Designing a nanobody against PulF

The target was the type II secretory pathway component PulF: MTDDHHPDDDAPAKPEKAKRPQQVYTLVIEVGRKAGDGLPDKATGAALMCYASGVDEAEAVRETVALLKAADLAPLDVSGYGTLEERLAEGDEIDADERALMDRALAENSVVVAQMTPFYD

The starting nanobody, numbered sequentially along its chain, was: QVQLVESGGGLVQPGGSLRLSCAASGRFFPFRFFGRLAWFRQAPGQGLEAVATISRRGGSTYYADSVKGRFTISRDNSKNTLYLQMNSLRAEDTAVYYCAAGLSPRTNRYYWGQGTLVTVSS

The predicted pose of the binder on its target:
Amino acid sequence: MTDDHHPDDDAPAKPEKAKRPQQVYTLVIEVGRKAGDGLPDKATGAALMCYASGVDEAEAVRETVALLKAADLAPLDVSGYGTLEERLAEGDEIDADERALMDRALAENSVVVAQMTPFYD
Amino acid sequence: QVQLVESGGGLVQPGGSLRLSCAASGRFFPFRFFGRLAWFRQAPGQGLEAVATISRRGGSTYYADSVKGRFTISRDNSKNTLYLQMNSLRAEDTAVYYCAAGLSPRTNRYYWGQGTLVTVSS
């Protein structure tokens, strides 16, 4: 009786599905302006390059959006560019520094914001 | 930072041709991550006009009616370069031409270049 034992946990188990491995997803998120967002004074918003761990892109997107909202940013749009393998298959060149950030996101099961680039329009 | 730099502008006679280039640098924001690239222009004393747009993979293009059949937009994502081939140039094509990079086709927000001047004159 040391862990999350709960009387309801003794119900008949649903069939287990094989867990899908985590993969690292490349995402570009547009954020707008919001009080307290920490963006530069004259910026109208920003683009964020993110690497996010997930079992699929939908999970990676949800985790990234949640993290950005918790940081007082205002996500407006998300563009997905797939996994490392999918990007390589499309001919993307991924240098050692970018790869290290992707590897870190995967290893920590986390979201890495690689760059924030403000808009001044 | 994303930086866009136009080149290829200059003085050309009516009926002539120019090819504009726009190079981008951005360690984590190469052109392949921009769902829309575009050329805009601004003639002296006029507003900004969208000249041409191109989708991420080049399969969908738009041209202003004033340039259809004369101008061709193209992109080379591996070289982080956007092009505008301008043929059969006319005096009304005289303008500063701006490269623009948008994150998606759903927004009109762009990163802008500094512009390159095209003058079409005898």
């Amino acid at each position: 009786m040391t862990d999350d034992h709960h009387p309801d946990d003794d119900a008949p188990a649903k069939p287990e599905k094989a867990k899908r491995p985590q993969q690292v997803y490349t995402l570009v998120i547009e954020v707008g302006r919001k009080a307290g967002d920490g963006l530069p004074d004259k910026a109208t918003g920003a683009a964020l390059m993110c690497y996010a761990s997930g079992v699929d892109e939908a999970e990676a997107v949800r985790e990234t959006v949640a993290l950005l909202k918790a940081a007082d940013l205002a996500p407006l749009d998300v563009s997905g560019y797939g996994t490392l393998e999918e990007r390589l298959a499309e001919g993307d060149e991924i240098d050692a520094d970018e790869r290290a950030l992707m590897d870190r996101a995967l290893a920590e099961n986390s979201v890495v914001v690689a760059q924030m680039t403000p808009f001044y329009d | 930072q994303v930086q866009l730099v136009e080149s290829g502008g200059g003085l050309v006679q009516p009926g002539g041709s120019l090819r504009l280039s726009c190079a981008a640098s951005g360690r984590f924001f190469p052109f392949r991550f921009f769902g829309r690239l575009a050329w805009f222009r601004q003639a002296p004393g006029q507003g900004l006009e969208a000249v041409a747009t191109i989708s991420r993979r080049g399969g969908s293009t738009y041209y202003a009616d004033s340039v259809k059949g004369r101008f061709t937009i193209s992109r080379d994502n591996s070289k982080n370069t956007l092009y505008l081939q301008m043929n059969s140039l006319r005096a009304e094509d005289t303008a500063v031409y701006y490269c623009a990079a948008g994150l998606s086709p759903r927004t009109n927000r762009y990163y802008w270049g500094q512009g390159t001047l095209v003058t079409v004159s005898s």

All structures and outcomes described here were computational predictions, and none was measured in an experiment.

The first variant, R57G, removed a binder CDR2 arginine that formed a salt bridge with target Glu90. The edit was computed to be strongly unfavorable, and no reliable binding pose emerged. Losing the charge pair, or loosening the loop with glycine, may have been responsible.

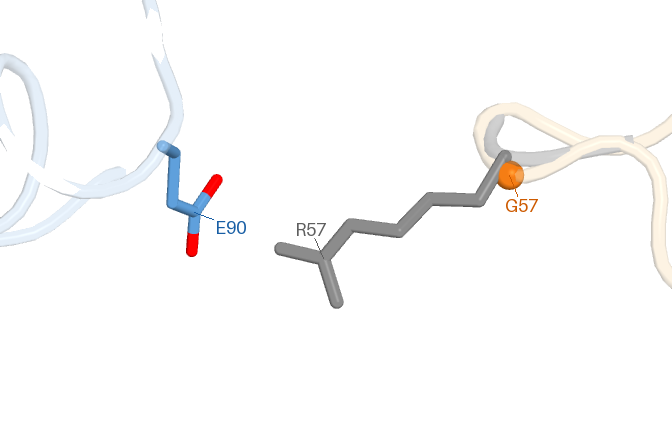
R57G is overlaid on the parent pose near target Glu90, with the old side chain gray, the new residue orange and the target blue. Throughout, dashed lines are the polar contacts of just the one model drawn; the text goes by what most predictions agree on, which may be fewer bonds.

F33I changed a CDR1 phenylalanine that lay against target Thr26, Val28, Met49, Tyr81 and Arg87, with a backbone hydrogen bond to Tyr81. It was computed to be unfavorable. Isoleucine kept only the Met49 and Tyr81 contacts, including the hydrogen bond, probably because it could not span the patch covered by the ring.

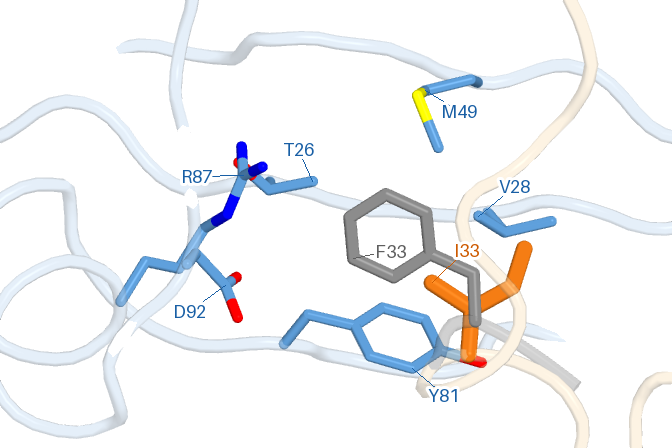
F33I is shown with target Thr26, Val28, Met49, Tyr81 and Arg87.

R57S+R106F+N108D altered binder Arg57, paired with target Glu90, and two CDR3 residues: Arg106, paired with target Asp77, and Asn108, which had no stable partner. The combination was computed to be highly unfavorable and gave no dependable pose. Removing two positive charges and adding a negative one plausibly suited this acidic surface poorly.

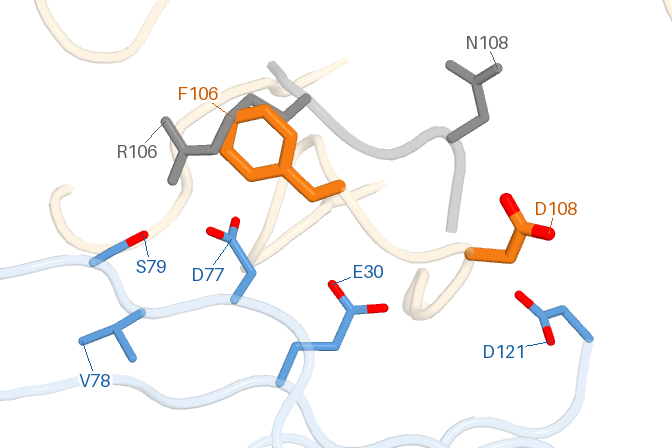
R106F and N108D are overlaid on the parent pose near target Glu30, Asp77 and Asp121.

In F31L+F34M+R106Y, binder Phe31 had no lasting contact, Phe34 grazed target Tyr81, and Arg106 paired with target Asp77. This variant was computed to be strongly unfavorable, and its placement was uncertain. A lost salt bridge or a reshaped CDR1 could have contributed.

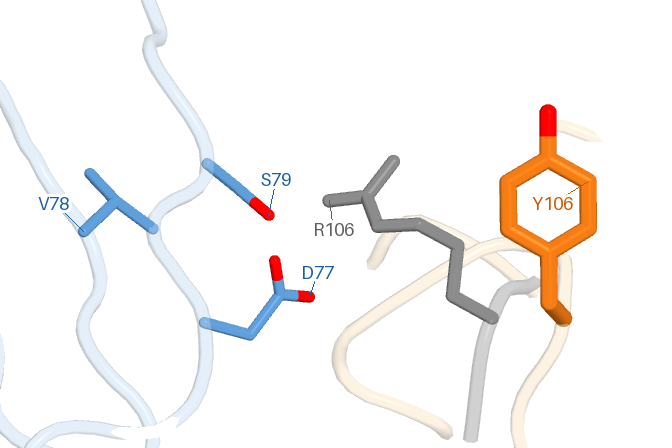
R106Y is shown with target Asp77, Val78 and Ser79.

F33L replaced the binder ring that reached across target Thr26, Val28, Met49, Tyr81 and Arg87. The computed effect was strongly unfavorable. Like isoleucine, leucine retained only Met49 and Tyr81, suggesting that hydrophobicity could not substitute for a broad, flat ring. The contacts did not explain why leucine fared worse.

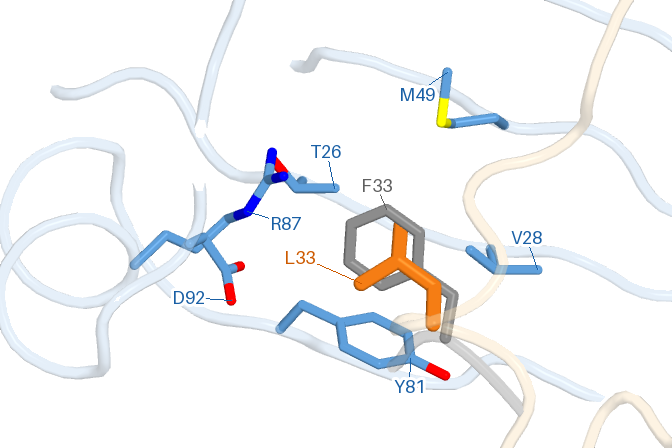
F33L appears among target Thr26, Val28, Met49, Tyr81 and Arg87.

F33P changed the same phenylalanine, with its packing and its backbone hydrogen bond to target Tyr81. It was computed to be highly unfavorable, leaving no credible pose. Proline lacks both the aromatic ring and a backbone NH, and it may also have distorted the loop.

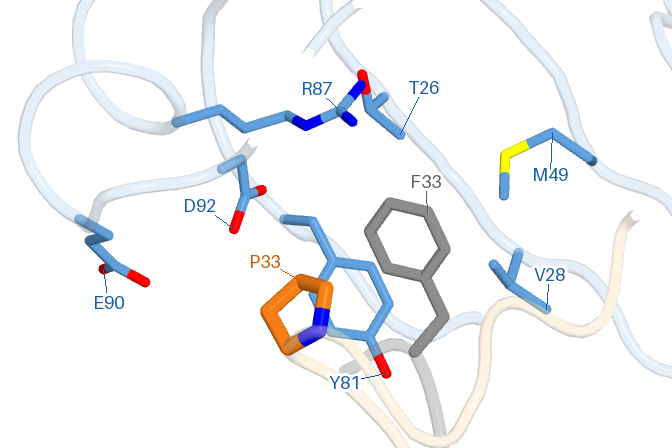
F33P is overlaid on the parent pose near target Val28, Met49 and Tyr81.

R109W replaced a CDR3 arginine that formed salt bridges with target Glu30 and Asp121, hydrogen-bonded to the backbone of Val31 and Thr44, and rested on Phe119. The edit was computed to be strongly unfavorable, with no well-defined complex. Rigid, neutral tryptophan presumably could not reproduce that polar network.

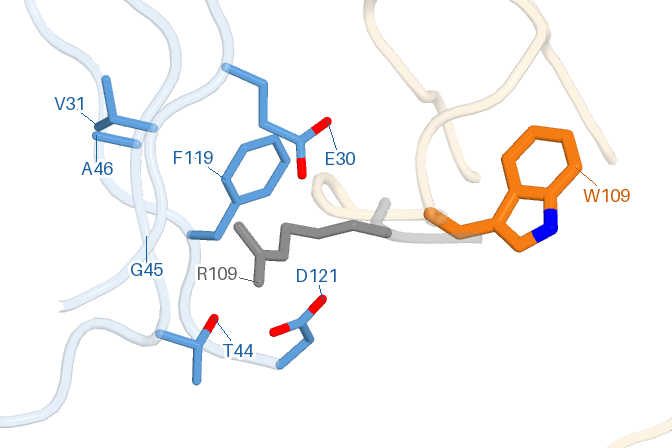
R109W is overlaid on the parent pose near target Glu30, Thr44, Phe119 and Asp121.

S104N+Y111M changed two CDR3 residues. Ser104 hydrogen-bonded to target Asp77, while Tyr111 touched target Ala47, Thr117 and Phe119 and bonded to the Thr117 backbone. The pair was computed to be favorable, and this variant replaced the starting nanobody as the parent sequence. Asn104 only brushed target Glu30, and Met111 lay against target Thr117 and Phe119. Elsewhere, binder Tyr110 gained a backbone-to-backbone hydrogen bond with target Tyr120, and binder Arg27 and Pro30 reached target Glu98 and Met49, respectively. Binder Phe28 and Phe33 lost some contacts, so the benefit may have come from an overall resettling of the loops.

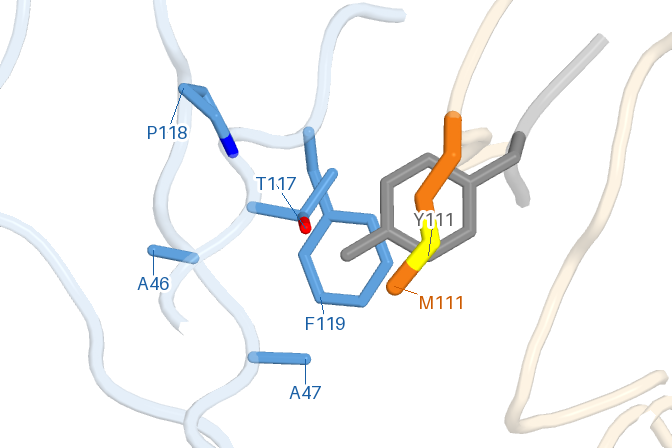
Y111M is shown with target Ala47, Thr117, Pro118 and Phe119.

L103F enlarged a CDR3 leucine seated against target Val28, Glu30 and Phe119. It was computed to be strongly unfavorable. Phenylalanine touched target Val28 and Ala47, and the backbone bond between binder Tyr110 and target Tyr120 disappeared. The bulkier ring probably displaced the loop.

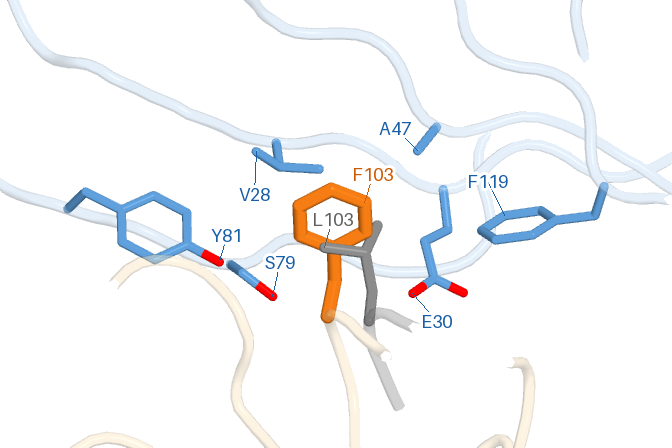
L103F appears with target Val28, Glu30, Ala47 and Phe119.

F33R+N108V+M111G altered binder Phe33, on the target patch around Met49, binder Asn108, which skimmed target Tyr120 and Asp121, and binder Met111, on target Thr117 and Phe119. Together the edits were computed to be highly unfavorable, and no trustworthy pose resulted. A charge on a largely nonpolar patch and lost packing at position 111 were both plausible causes.

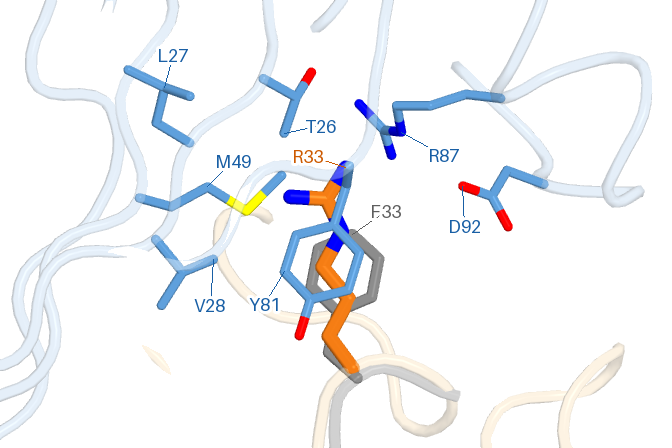
F33R is overlaid on the parent pose near target Val28, Met49, Tyr81 and Arg87.

R32K+R109Y replaced two binder arginines. Arg32 paired with target Asp92 and touched Glu90, close to the like-charged Arg87, while binder Arg109 contacted target Phe119 and the Thr44 backbone. The variant was computed to be strongly unfavorable and could not be placed reliably. Arginine's branched hydrogen-bonding group may have mattered at either site.

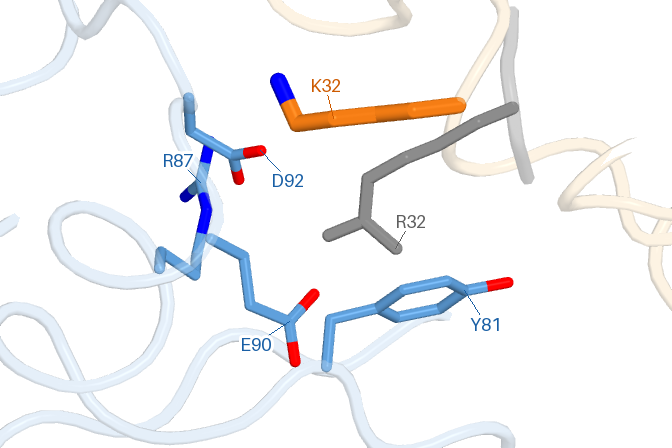
R32K is shown with target Tyr81, Arg87, Glu90 and Asp92.

L103R+Y110W changed binder Leu103, against target Val28, Glu30 and Phe119, and binder Tyr110, backbone-bonded to target Tyr120. The computed outcome was highly unfavorable, without a settled pose. Arginine may have fitted the leucine site badly despite nearby Glu30, although the tryptophan could also have been responsible.

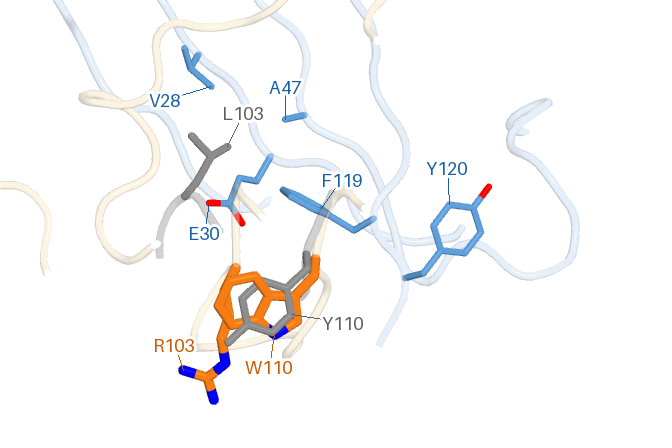
L103R and Y110W are overlaid on the parent pose near target Val28, Glu30, Phe119 and Tyr120.

N104S restored the original serine where binder Asn104 lightly touched target Glu30. The reversion was computed to be strongly unfavorable. Binder Ser104 and Arg106 regained their bonds to target Asp77, but CDR1 lost contacts with target Glu98, Ala47 and Met49. Asn104 therefore mattered alongside Met111, perhaps by influencing how the loops sat, and recovering polar bonds did not guarantee a better interface.

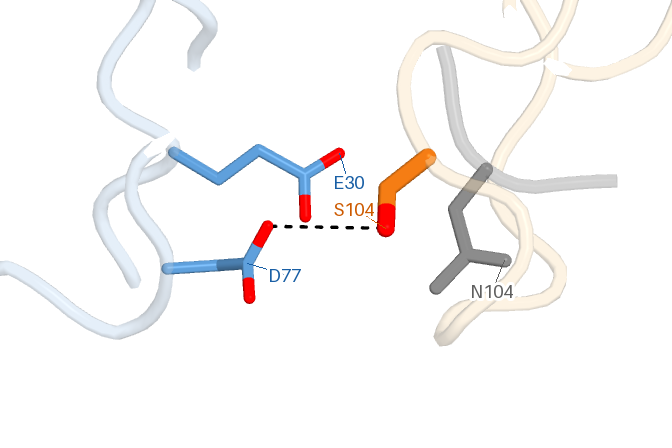
N104S appears with target Glu30 and Asp77.

A101L+N108F+M111T edited CDR3, where Ala101 had no stable contact, Asn108 grazed target Tyr120 and Asp121, and Met111 rested on target Thr117 and Phe119. This variant was computed to be favorable and became the parent sequence. Leu101 and Phe108 made no lasting contacts, whereas Thr111 hydrogen-bonded to target Thr117 and the Pro118 backbone. Binder Phe28 and Phe29 also reached target Thr117 and Met116, respectively, and binder Phe33 recovered its bond to target Tyr81. A closer fit along the Thr117 strand was a likely reason, though no single edit could be credited.

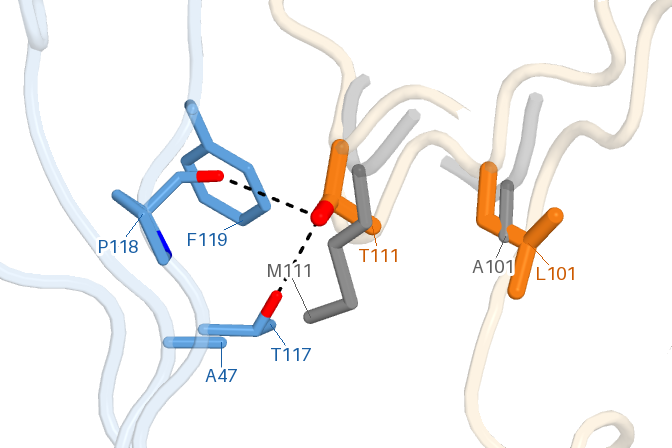
M111T and A101L are shown with target Ala47, Thr117, Pro118 and Phe119.

T107S removed a methyl group from a CDR3 residue with no persistent target contact. It was computed to be favorable and was carried into the parent sequence. Serine found no steady partner either, so the contacts did not explain the gain.

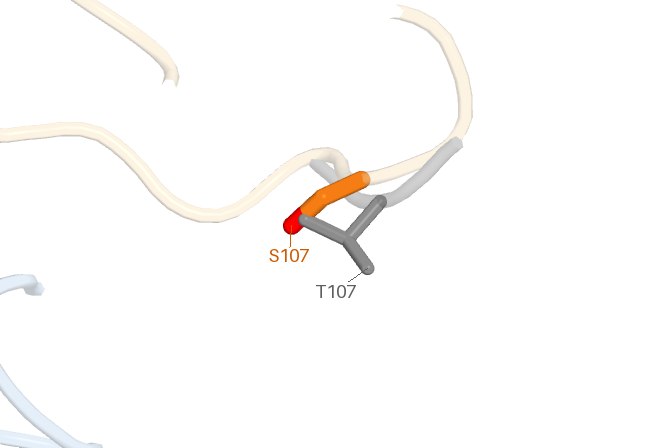
T107S is shown with no target residue near enough to draw.

F29L+F33N replaced two CDR1 rings. Phe29 covered target Val28, Ala47 through Met49 and Gln115 through Thr117, while Phe33 covered target Thr26, Val28, Met49 and Tyr81. The pair was computed to be highly unfavorable, with no reliable complex. The smaller side chains probably removed much of the interface's hydrophobic center.

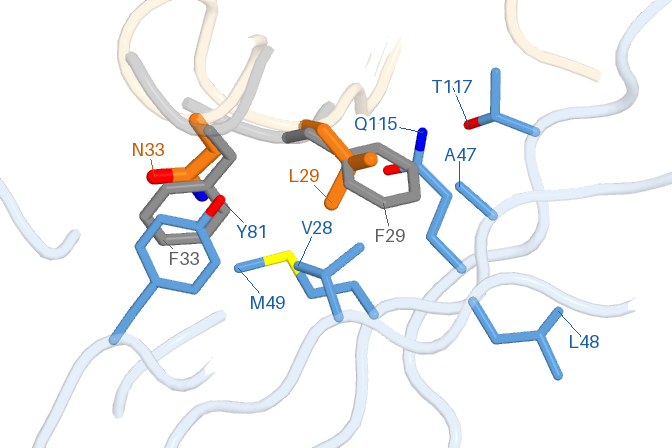
F29L and F33N appear with target Val28, Ala47, Met49, Tyr81 and Gln115.

F28Y added a hydroxyl to a CDR1 ring resting on target Thr117. The edit was computed to be strongly unfavorable. Tyrosine kept that packing and added a hydrogen bond to Thr117, but binder Arg27 lost its salt bridge with target Asp95. Accommodating the hydroxyl may have shifted the neighboring arginine.

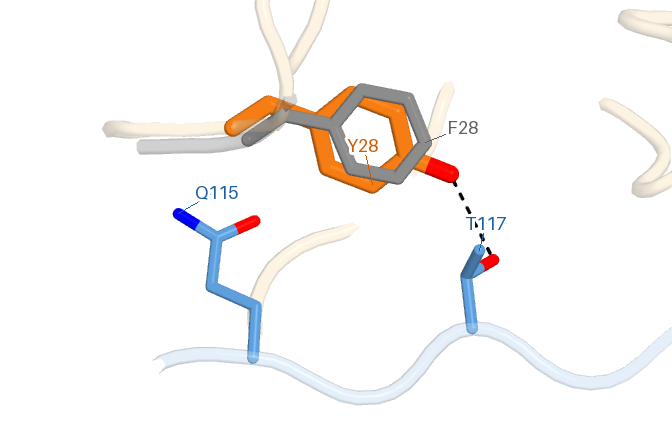
F28Y is shown with target Gln115 and Thr117.

R56F+Y110E changed binder Arg56, hydrogen-bonded to target Tyr81, and binder Tyr110, backbone-bonded to target Tyr120. It was computed to be strongly unfavorable and yielded no convincing pose. Phenylalanine's lack of a side-chain donor, or glutamate's charge near an acidic target, could have explained this.

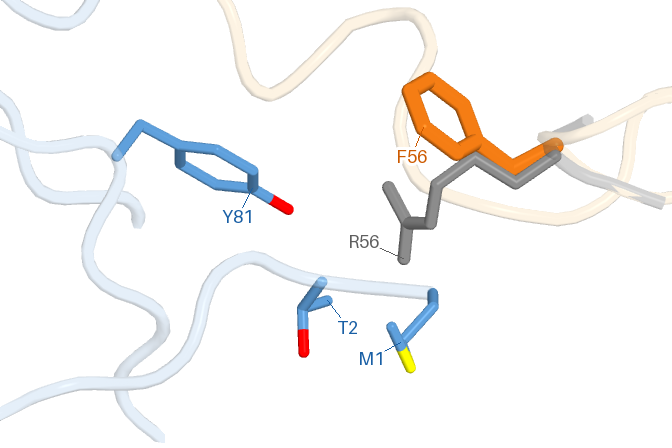
R56F is overlaid on the parent pose near target Met1, Thr2 and Tyr81.

The best design carried A101L+S104N+T107S+N108F+Y111T and was computed to be far more favorable than the start, with a confidently predicted interface: QVQLVESGGGLVQPGGSLRLSCAASGRFFPFRFFGRLAWFRQAPGQGLEAVATISRRGGSTYYADSVKGRFTISRDNSKNTLYLQMNSLRAEDTAVYYCALGLNPRSFRYTWGQGTLVTVSS

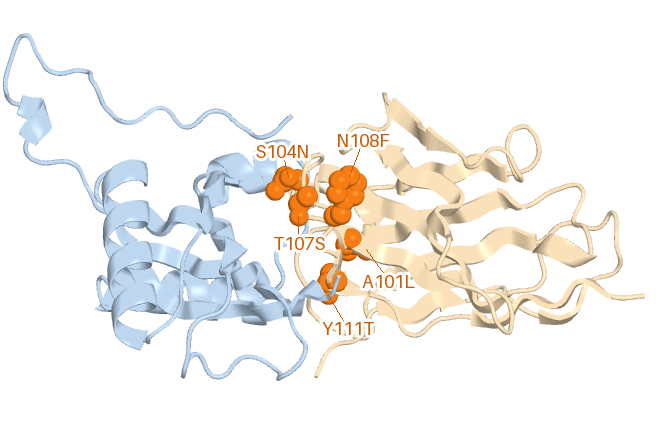
The final complex is shown with the target pale blue, the binder pale orange and the side chains changed from the start as orange spheres.

Overall, the predictions favored a binder that covered the target's strands around Val28, Ala47, Met49 and Phe119 with well-fitted hydrophobic side chains: phenylalanine at binder positions 29 and 33 and leucine at 103. Along target Thr117 to Tyr120, they favored binder Phe28 for packing, a small hydrogen-bonding threonine at 111, and hydrogen bonds to the target backbone from Tyr110 and framework Trp112. Arginines supplied the surrounding polar contacts, with binder Arg27 meeting target Asp95 and Asp97, Arg32 meeting target Asp92, Arg56 meeting target Tyr81, and Arg109 meeting the target's Thr44 backbone. Binder Asn104 and Ser107 were preferred despite little or no direct contact.

The predictions disfavored nonaromatic replacements at binder position 33, phenylalanine at 103 and tyrosine at 28. They also disfavored every variant that gave up a contacting arginine, including Arg57, although its initial salt bridge was absent from the final interface.